A phenylalanine on a helix of the target, a DUF493 domain-containing protein from Flavobacteriia, lay at the centre of the site covered by the starting nanobody. All structures and binding effects described here were computed, and none was measured.

Target sequence: MSEENKNQEQKTEEFYIKLKEELNKVEEFPKDFTYKFILPTDNQKIAELKKVFDGARAQFQNRESKNGKYTSITAVIYALDADQVIHYYKKAGEIEGIIML

Starting nanobody: DVQLVESGGGLVQPGGSLRLSCAASGFIFSRAAMGWFRQAPGKEREFIGAIEAFGDTTYYAISERGRFTISRDNSKNTLYLQMNSLRPEDTAVYYCAAANGLTKRPRNPDEYYYWGQGTLVTVSS

In silico complex, binder last:
Amino acid sequence: MSEENKNQEQKTEEFYIKLKEELNKVEEFPKDFTYKFILPTDNQKIAELKKVFDGARAQFQNRESKNGKYTSITAVIYALDADQVIHYYKKAGEIEGIIML
Amino acid sequence: DVQLVESGGGLVQPGGSLRLSCAASGFIFSRAAMGWFRQAPGKEREFIGAIEAFGDTTYYAISERGRFTISRDNSKNTLYLQMNSLRPEDTAVYYCAAANGLTKRPRNPDEYYYWGQGTLVTVSS
Repeated sequence: MSEENKNQEQKTEEFYIKLKEELNKVEEFPKDFTYKFILPTDNQKIAELKKVFDGARAQFQNRESKNGKYTSITAVIYALDADQVIHYYKKAGEIEGIIML
Repeated sequence: DVQLVESGGGLVQPGGSLRLSCAASGFIFSRAAMGWFRQAPGKEREFIGAIEAFGDTTYYAISERGRFTISRDNSKNTLYLQMNSLRPEDTAVYYCAAANGLTKRPRNPDEYYYWGQGTLVTVSS
């Protein structure tokens, strides 16, 4: 495994550790949890994101940017805990070009 | 809606200092990687520096040799650029931008999906 790949994996792990800490401080689970994502407008990537949530009965809202270059996607799930929230963040994060808000 | 609003630009004499601010709303600021870019008249948009999500780790363009400092205040949803020892060559419109907190290429403007309107900095006698 290259040094660059190990460094990137470590940064990703640190991000999710801090995200879990933040979620546990500010959220009271279980609750309806809202994800907000930004993707380059690409029907395949949007479908890929929605497929991430197939097991969660997510409700989606999409909105394109004014120039049509990006799509904002809101996903709402009933989340049991921070680990479940992070599970879907991790799977969504595999999509190239995604911004997770 | 996501909004990034830069402020603090203006006219400053060579050798002076300015502190730019970028007020963020519509997303969870702490989870985003944030960057500063500038565009001088007739030139391409230029990377200045970036700061990682959640933390203090910063990246700077090679041309910035300690004159500029990026910081963030996650409690105020605000990104900062402290610019010291300003030169006429620093005259430009300065933009803040937001990227995925997991971006692997913070120097690449294509990683940034939200952009501010810019604030003009003029360095002149």

That residue, target Phe15, touched binder Ala53 and Phe54 in CDR2 and Leu102 in CDR3. In CDR1, binder Arg31 formed a salt bridge with target Glu22.

## Mutant 1

Arg31→Met/Ala98→Tyr/Asn100→Leu/Leu102→Gln was predicted to bind far more weakly than the starting design. The mutations removed the Arg31 salt bridge and the Asn100 hydrogen bond to the backbone of target Ile98, and made position 102 polar beside target Phe15. No reliable pose emerged, and their effects could not be separated.

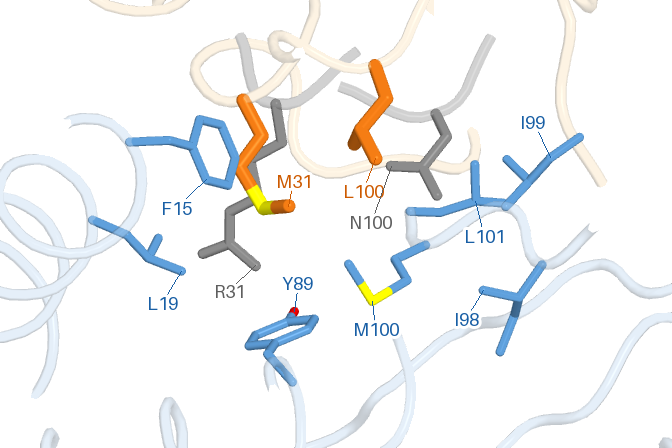
Arg31→Met/Asn100→Leu near target Phe15, Tyr89 and Ile98, with old side chains gray, new ones orange and target residues blue. Here and below, any dashes link polar atoms that lie close in one sampled model; the text goes by what most predictions agree on, which may be fewer bonds.

## Mutant 2

Gly101→Asp in CDR3 was predicted to diminish binding sharply. Glycine had only grazed target Phe15, and the mutant could not be placed with confidence. A carboxylate was probably hard to accommodate so near that nonpolar ring.

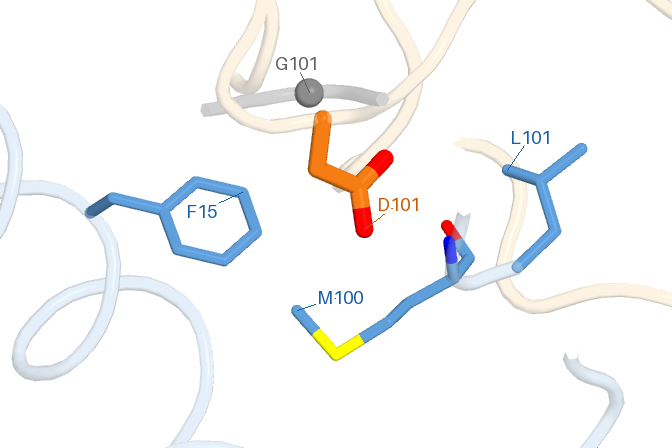
Gly101→Asp beside target Phe15, Met100 and Leu101.

## Mutant 3

With Asn100→Leu alone, the nanobody was expected to be a weaker binder. Its pose was uncertain, but a leucine side chain cannot reproduce the hydrogen bond to the backbone of target Ile98, suggesting that a polar group mattered here.

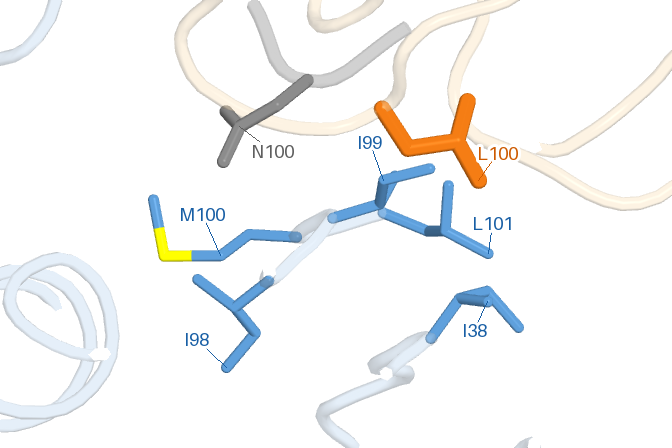
Asn100→Leu overlaid on the earlier pose, near target Ile98, Ile99 and Met100.

## Mutant 4

Much weaker binding was predicted for Asn100→Arg/Lys104→Ser/Tyr112→Gly, all in CDR3. Asn100 had bonded to target Ile98 and Lys104 had rested against target Gln8, while Tyr112 had no persistent partner. Arginine may have been too long for the backbone contact, although no dependable pose supported this.

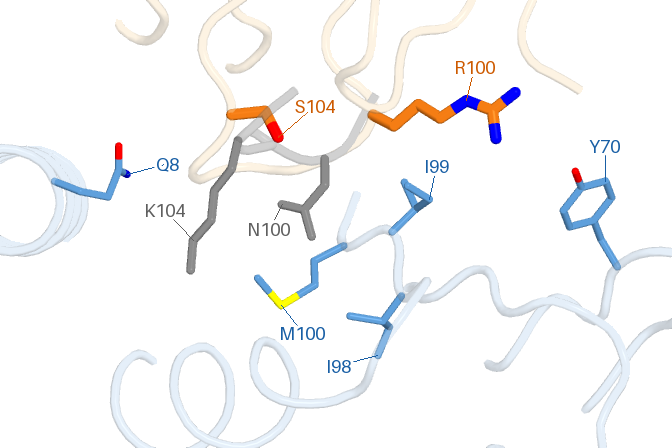
Asn100→Arg/Lys104→Ser with target Gln8, Ile98 and Met100.

## Mutant 5

Phe54→Trp was predicted to leave binding essentially unchanged and was not retained. The indole kept contact with target Phe15 and Lys18 but not Leu19, so the helix apparently tolerated a larger ring without benefit.

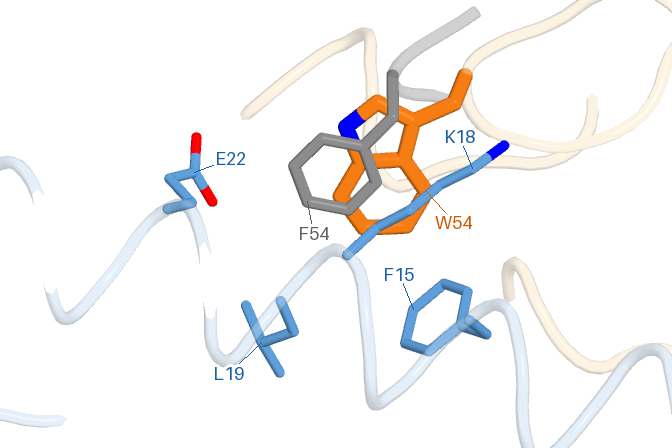
Phe54→Trp against target Phe15, Lys18, Leu19 and Glu22.

## Mutant 6

Phe27→Tyr/Tyr59→Phe/Tyr112→Asn/Tyr113→Arg was expected to be a far weaker binder. Phe27 had touched target Leu101, Tyr59 had hydrogen-bonded to target Lys11, and Tyr113 had covered target Pro40, Gly97 and Ile99. The new pose was unresolved; placing a charge on that last, nonpolar patch was one possible cause.

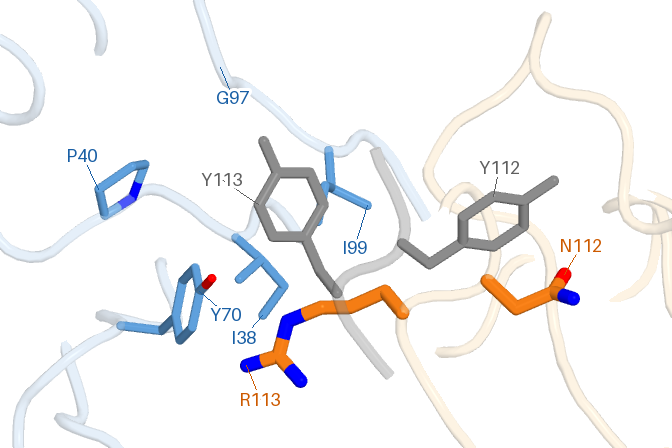
Tyr112→Asn/Tyr113→Arg near target Ile38, Pro40 and Ile99.

## Mutant 7

Leu102→Tyr was predicted to boost binding, and this mutant became the current lead. Tyrosine kept the contacts with target Thr12 and Phe15, exchanged Tyr16 for Met100, and hydrogen-bonded to Thr12 through its backbone. Binder Phe54 also reached target Glu22, and binder Asn100 bonded to the backbone of target Met100. The ring may have helped by spanning helix and strand.

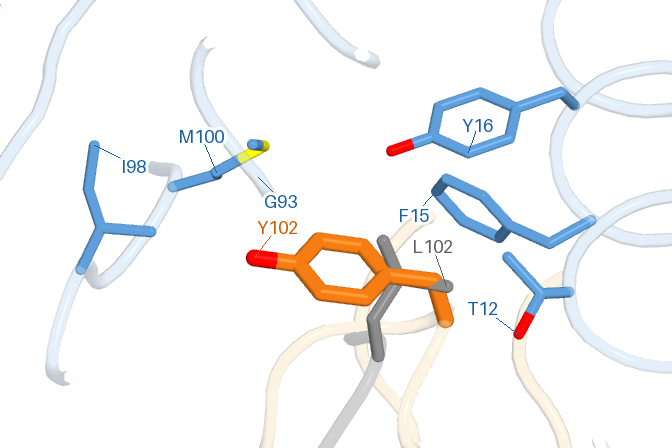
Leu102→Tyr among target Thr12, Phe15, Tyr16 and Met100.

## Mutant 8

Arg31→Ile/Tyr102→Leu/Lys104→Ser/Asp110→Glu was predicted to bind more weakly than the current lead. In a shifted pose, Ile31 met target Phe15 and Leu101, and Ser104 bonded to target Lys11. These contacts apparently did not offset the loss of the Glu22 salt bridge, the contact of position 102 with target Met100, and the Tyr59 bond to target Lys11.

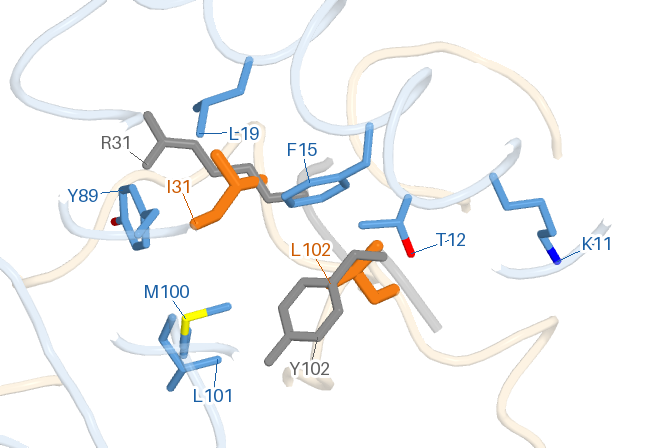
Arg31→Ile/Tyr102→Leu with target Thr12, Phe15, Leu19 and Leu101.

## Mutant 9

Tighter binding was predicted for Ile28→Thr/Lys104→Thr/Arg105→Gln, which became the current lead. Thr28 brushed target Leu101, Thr104 stayed against target Gln8 without the former backbone hydrogen bond, and position 105 remained peripheral. Binder Tyr114 gained contact with target Leu101, while Tyr59 eased off target Lys11. These small changes did not clearly explain the gain.

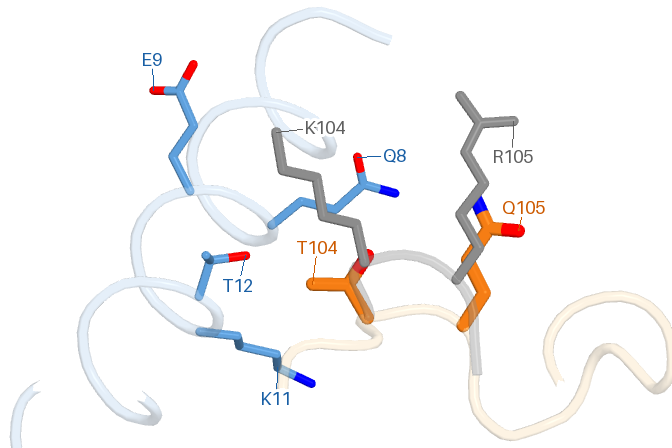
Lys104→Thr/Arg105→Gln near target Gln8, Glu9, Lys11 and Thr12.

## Mutant 10

Phe54→His/Thr104→Ser/Tyr113→Val/Tyr114→Gly was predicted to diminish binding greatly. Phe54 had lain along the target helix, and the tyrosines had together covered target Ile99 and Leu101. No credible pose was found, plausibly because hydrophobic surface was lost in both regions.

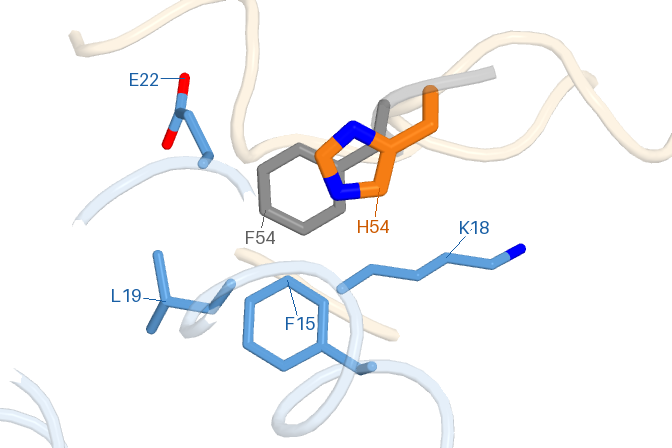
Phe54→His overlaid on the earlier pose, beside target Phe15, Lys18, Leu19 and Glu22.

## Mutant 11

Thr28→Glu/Phe54→Tyr/Tyr59→Ile/Tyr114→His was expected to be a much weaker binder. Thr28 and Tyr59 had made only glancing contacts, so added polarity at position 54, by target Leu19, or at 114, by target Ile99 and Leu101, was a plausible cause. Without a settled pose, this remained uncertain.

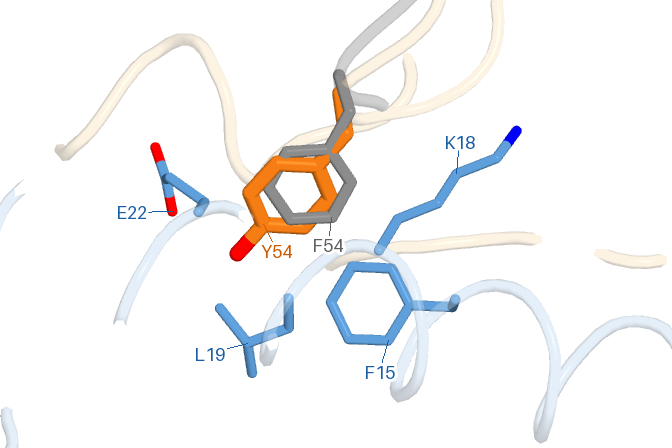
Phe54→Tyr superimposed on the earlier pose, with target Phe15, Lys18, Leu19 and Glu22.

## Mutant 12

Ser30→Thr/Asn100→Asp/Tyr102→Leu/Gln105→Arg was predicted to bind more tightly and became the current lead, restoring the original residues at 102 and 105. The pose shifted, with binder Arg31 leaving target Leu19 and Glu22 for Phe15 and Tyr89. Thr30 lay against target Glu22, Leu102 against Thr12 and Phe15, and Asp100 kept the bond to the target backbone at Met100 but not Ile98. Framework Val2 reached target Lys36, while Phe27 left target Leu101. The rearrangement may have produced the gain, which could not be assigned to one mutation.

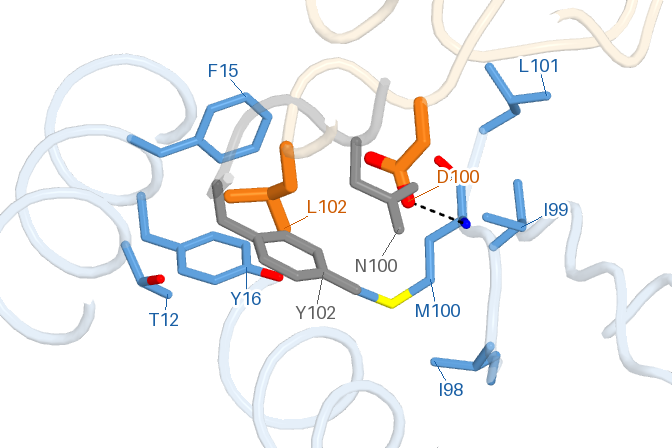
Asn100→Asp/Tyr102→Leu among target Thr12, Phe15, Ile98 and Met100.

## Mutant 13

Arg31→Glu/Asp100→Tyr/Tyr113→Ile was predicted to bind far more weakly. Arg31 had nestled among target Phe15, Tyr89, Met100 and Leu101, and both it and Asp100 had bonded to the Met100 backbone. Tyr113 had covered target Ile38 and Ile99. Charge reversal and added bulk may have disrupted this arrangement, but the new contacts could not be defined.

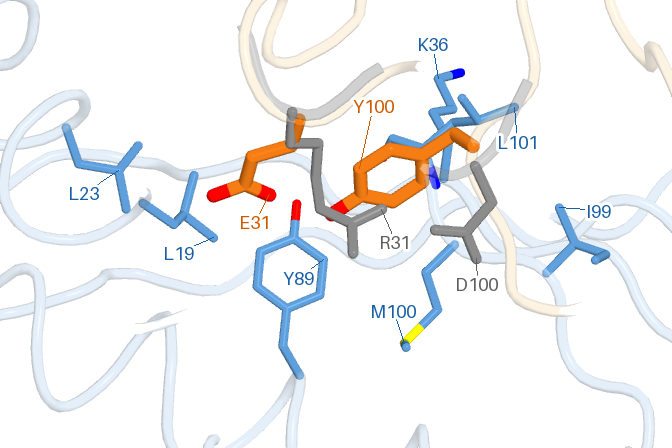
Arg31→Glu/Asp100→Tyr overlaid on the earlier pose, near target Tyr89, Met100 and Leu101.

## Mutant 14

A large loss of binding was predicted for Phe29→Ile/Thr30→Arg/Arg31→Ile/Asp100→Ser. Arg30 formed a salt bridge with target Glu22, but Ile31 retained only target Leu101, and Ser100 scarcely reached the strand. Losing the hydrogen bonds to the backbone of target Met100 probably outweighed the new ion pair.

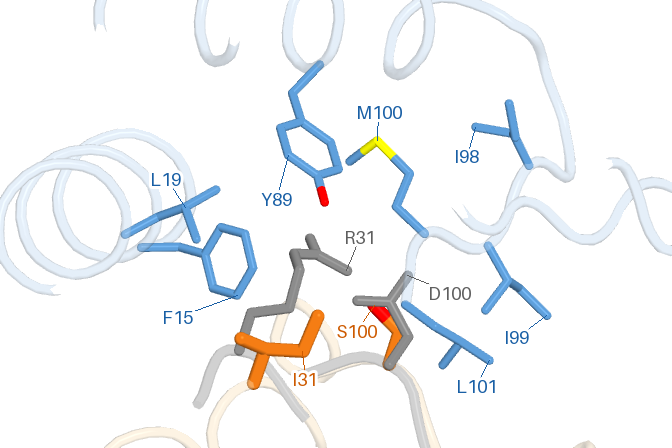
Arg31→Ile/Asp100→Ser with target Phe15, Tyr89, Met100 and Leu101.

## Mutant 15

Phe54→Trp/Ala99→Val/Gly101→Met was expected to be a far weaker binder. Met101 inserted among target Phe15, Tyr16, Tyr89 and Met100, but the nanobody moved: Arg31 lost target Phe15, and Trp54 slid toward target Leu23 and Phe33. Since tryptophan had been tolerated in the starting design, extra bulk in CDR3 was the likelier cause.

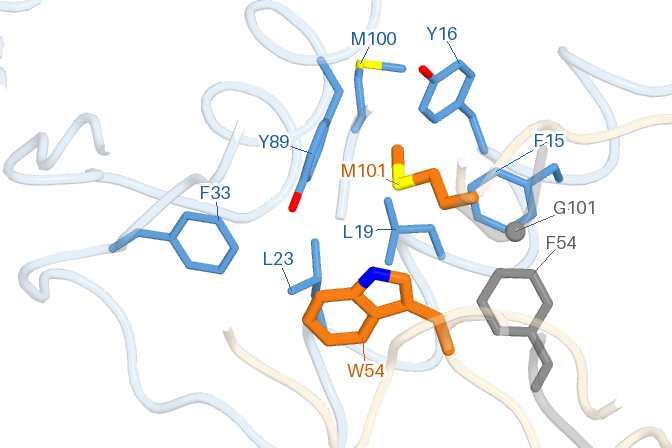
Phe54→Trp/Gly101→Met among target Phe15, Leu23, Phe33 and Tyr89.

## Mutant 16

Phe54→Asn alone was predicted to diminish binding severely. The ring had contacted target Phe15, Lys18, Leu19 and Glu22, and the mutant had no well-defined pose. A small polar amide presumably could not cover this stretch of helix.

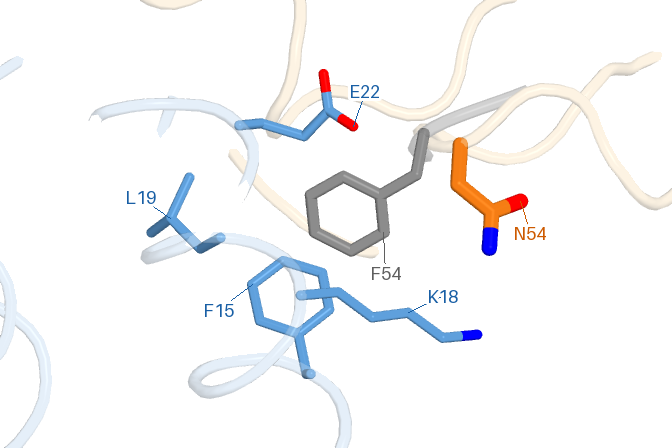
Phe54→Asn placed on the earlier pose, beside target Phe15, Lys18, Leu19 and Glu22.

## Final design and target preferences

Mutant 12 was the best design overall and was predicted to bind far more tightly than the starting nanobody, with a confidently modelled interface. Its net mutations were Ile28→Thr/Ser30→Thr/Asn100→Asp/Lys104→Thr.

Final nanobody: DVQLVESGGGLVQPGGSLRLSCAASGFTFTRAAMGWFRQAPGKEREFIGAIEAFGDTTYYAISERGRFTISRDNSKNTLYLQMNSLRPEDTAVYYCAAADGLTTRPRNPDEYYYWGQGTLVTVSS

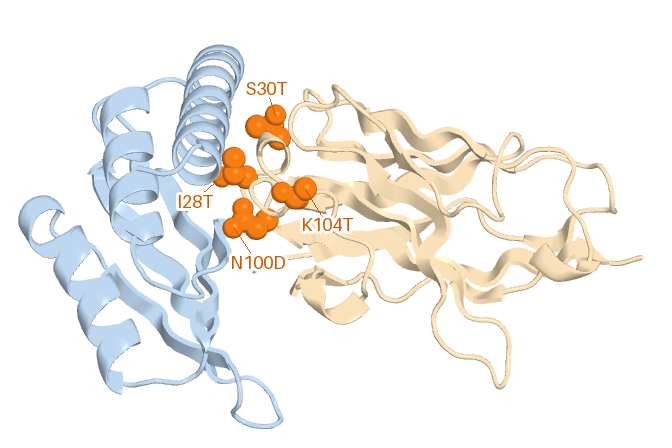
The final complex, with the target pale blue, the binder pale orange and side chains that differ from the start as orange spheres.

The predictions favored a binder that covered both the target helix around Phe15 and the strand from Ile99 to Leu101. On the helix, this meant a hydrophobic aromatic ring at binder position 54 and leucine or tyrosine at 102, depending on the accompanying residues. On the strand, it meant a short hydrogen-bonding side chain at 100, aspartate or asparagine, facing the target backbone. Binder Arg31 linked the two regions, and Tyr113 and Tyr114 covered target Ile38, Ile99 and Leu101, although these binder positions were varied only in combination.

The predictions disfavored a small polar residue at 54, leucine at 100 and aspartate in place of Gly101. They also disfavored every tested combination that enlarged Gly101 or replaced Arg31, Tyr113 or Tyr114, even when new contacts formed.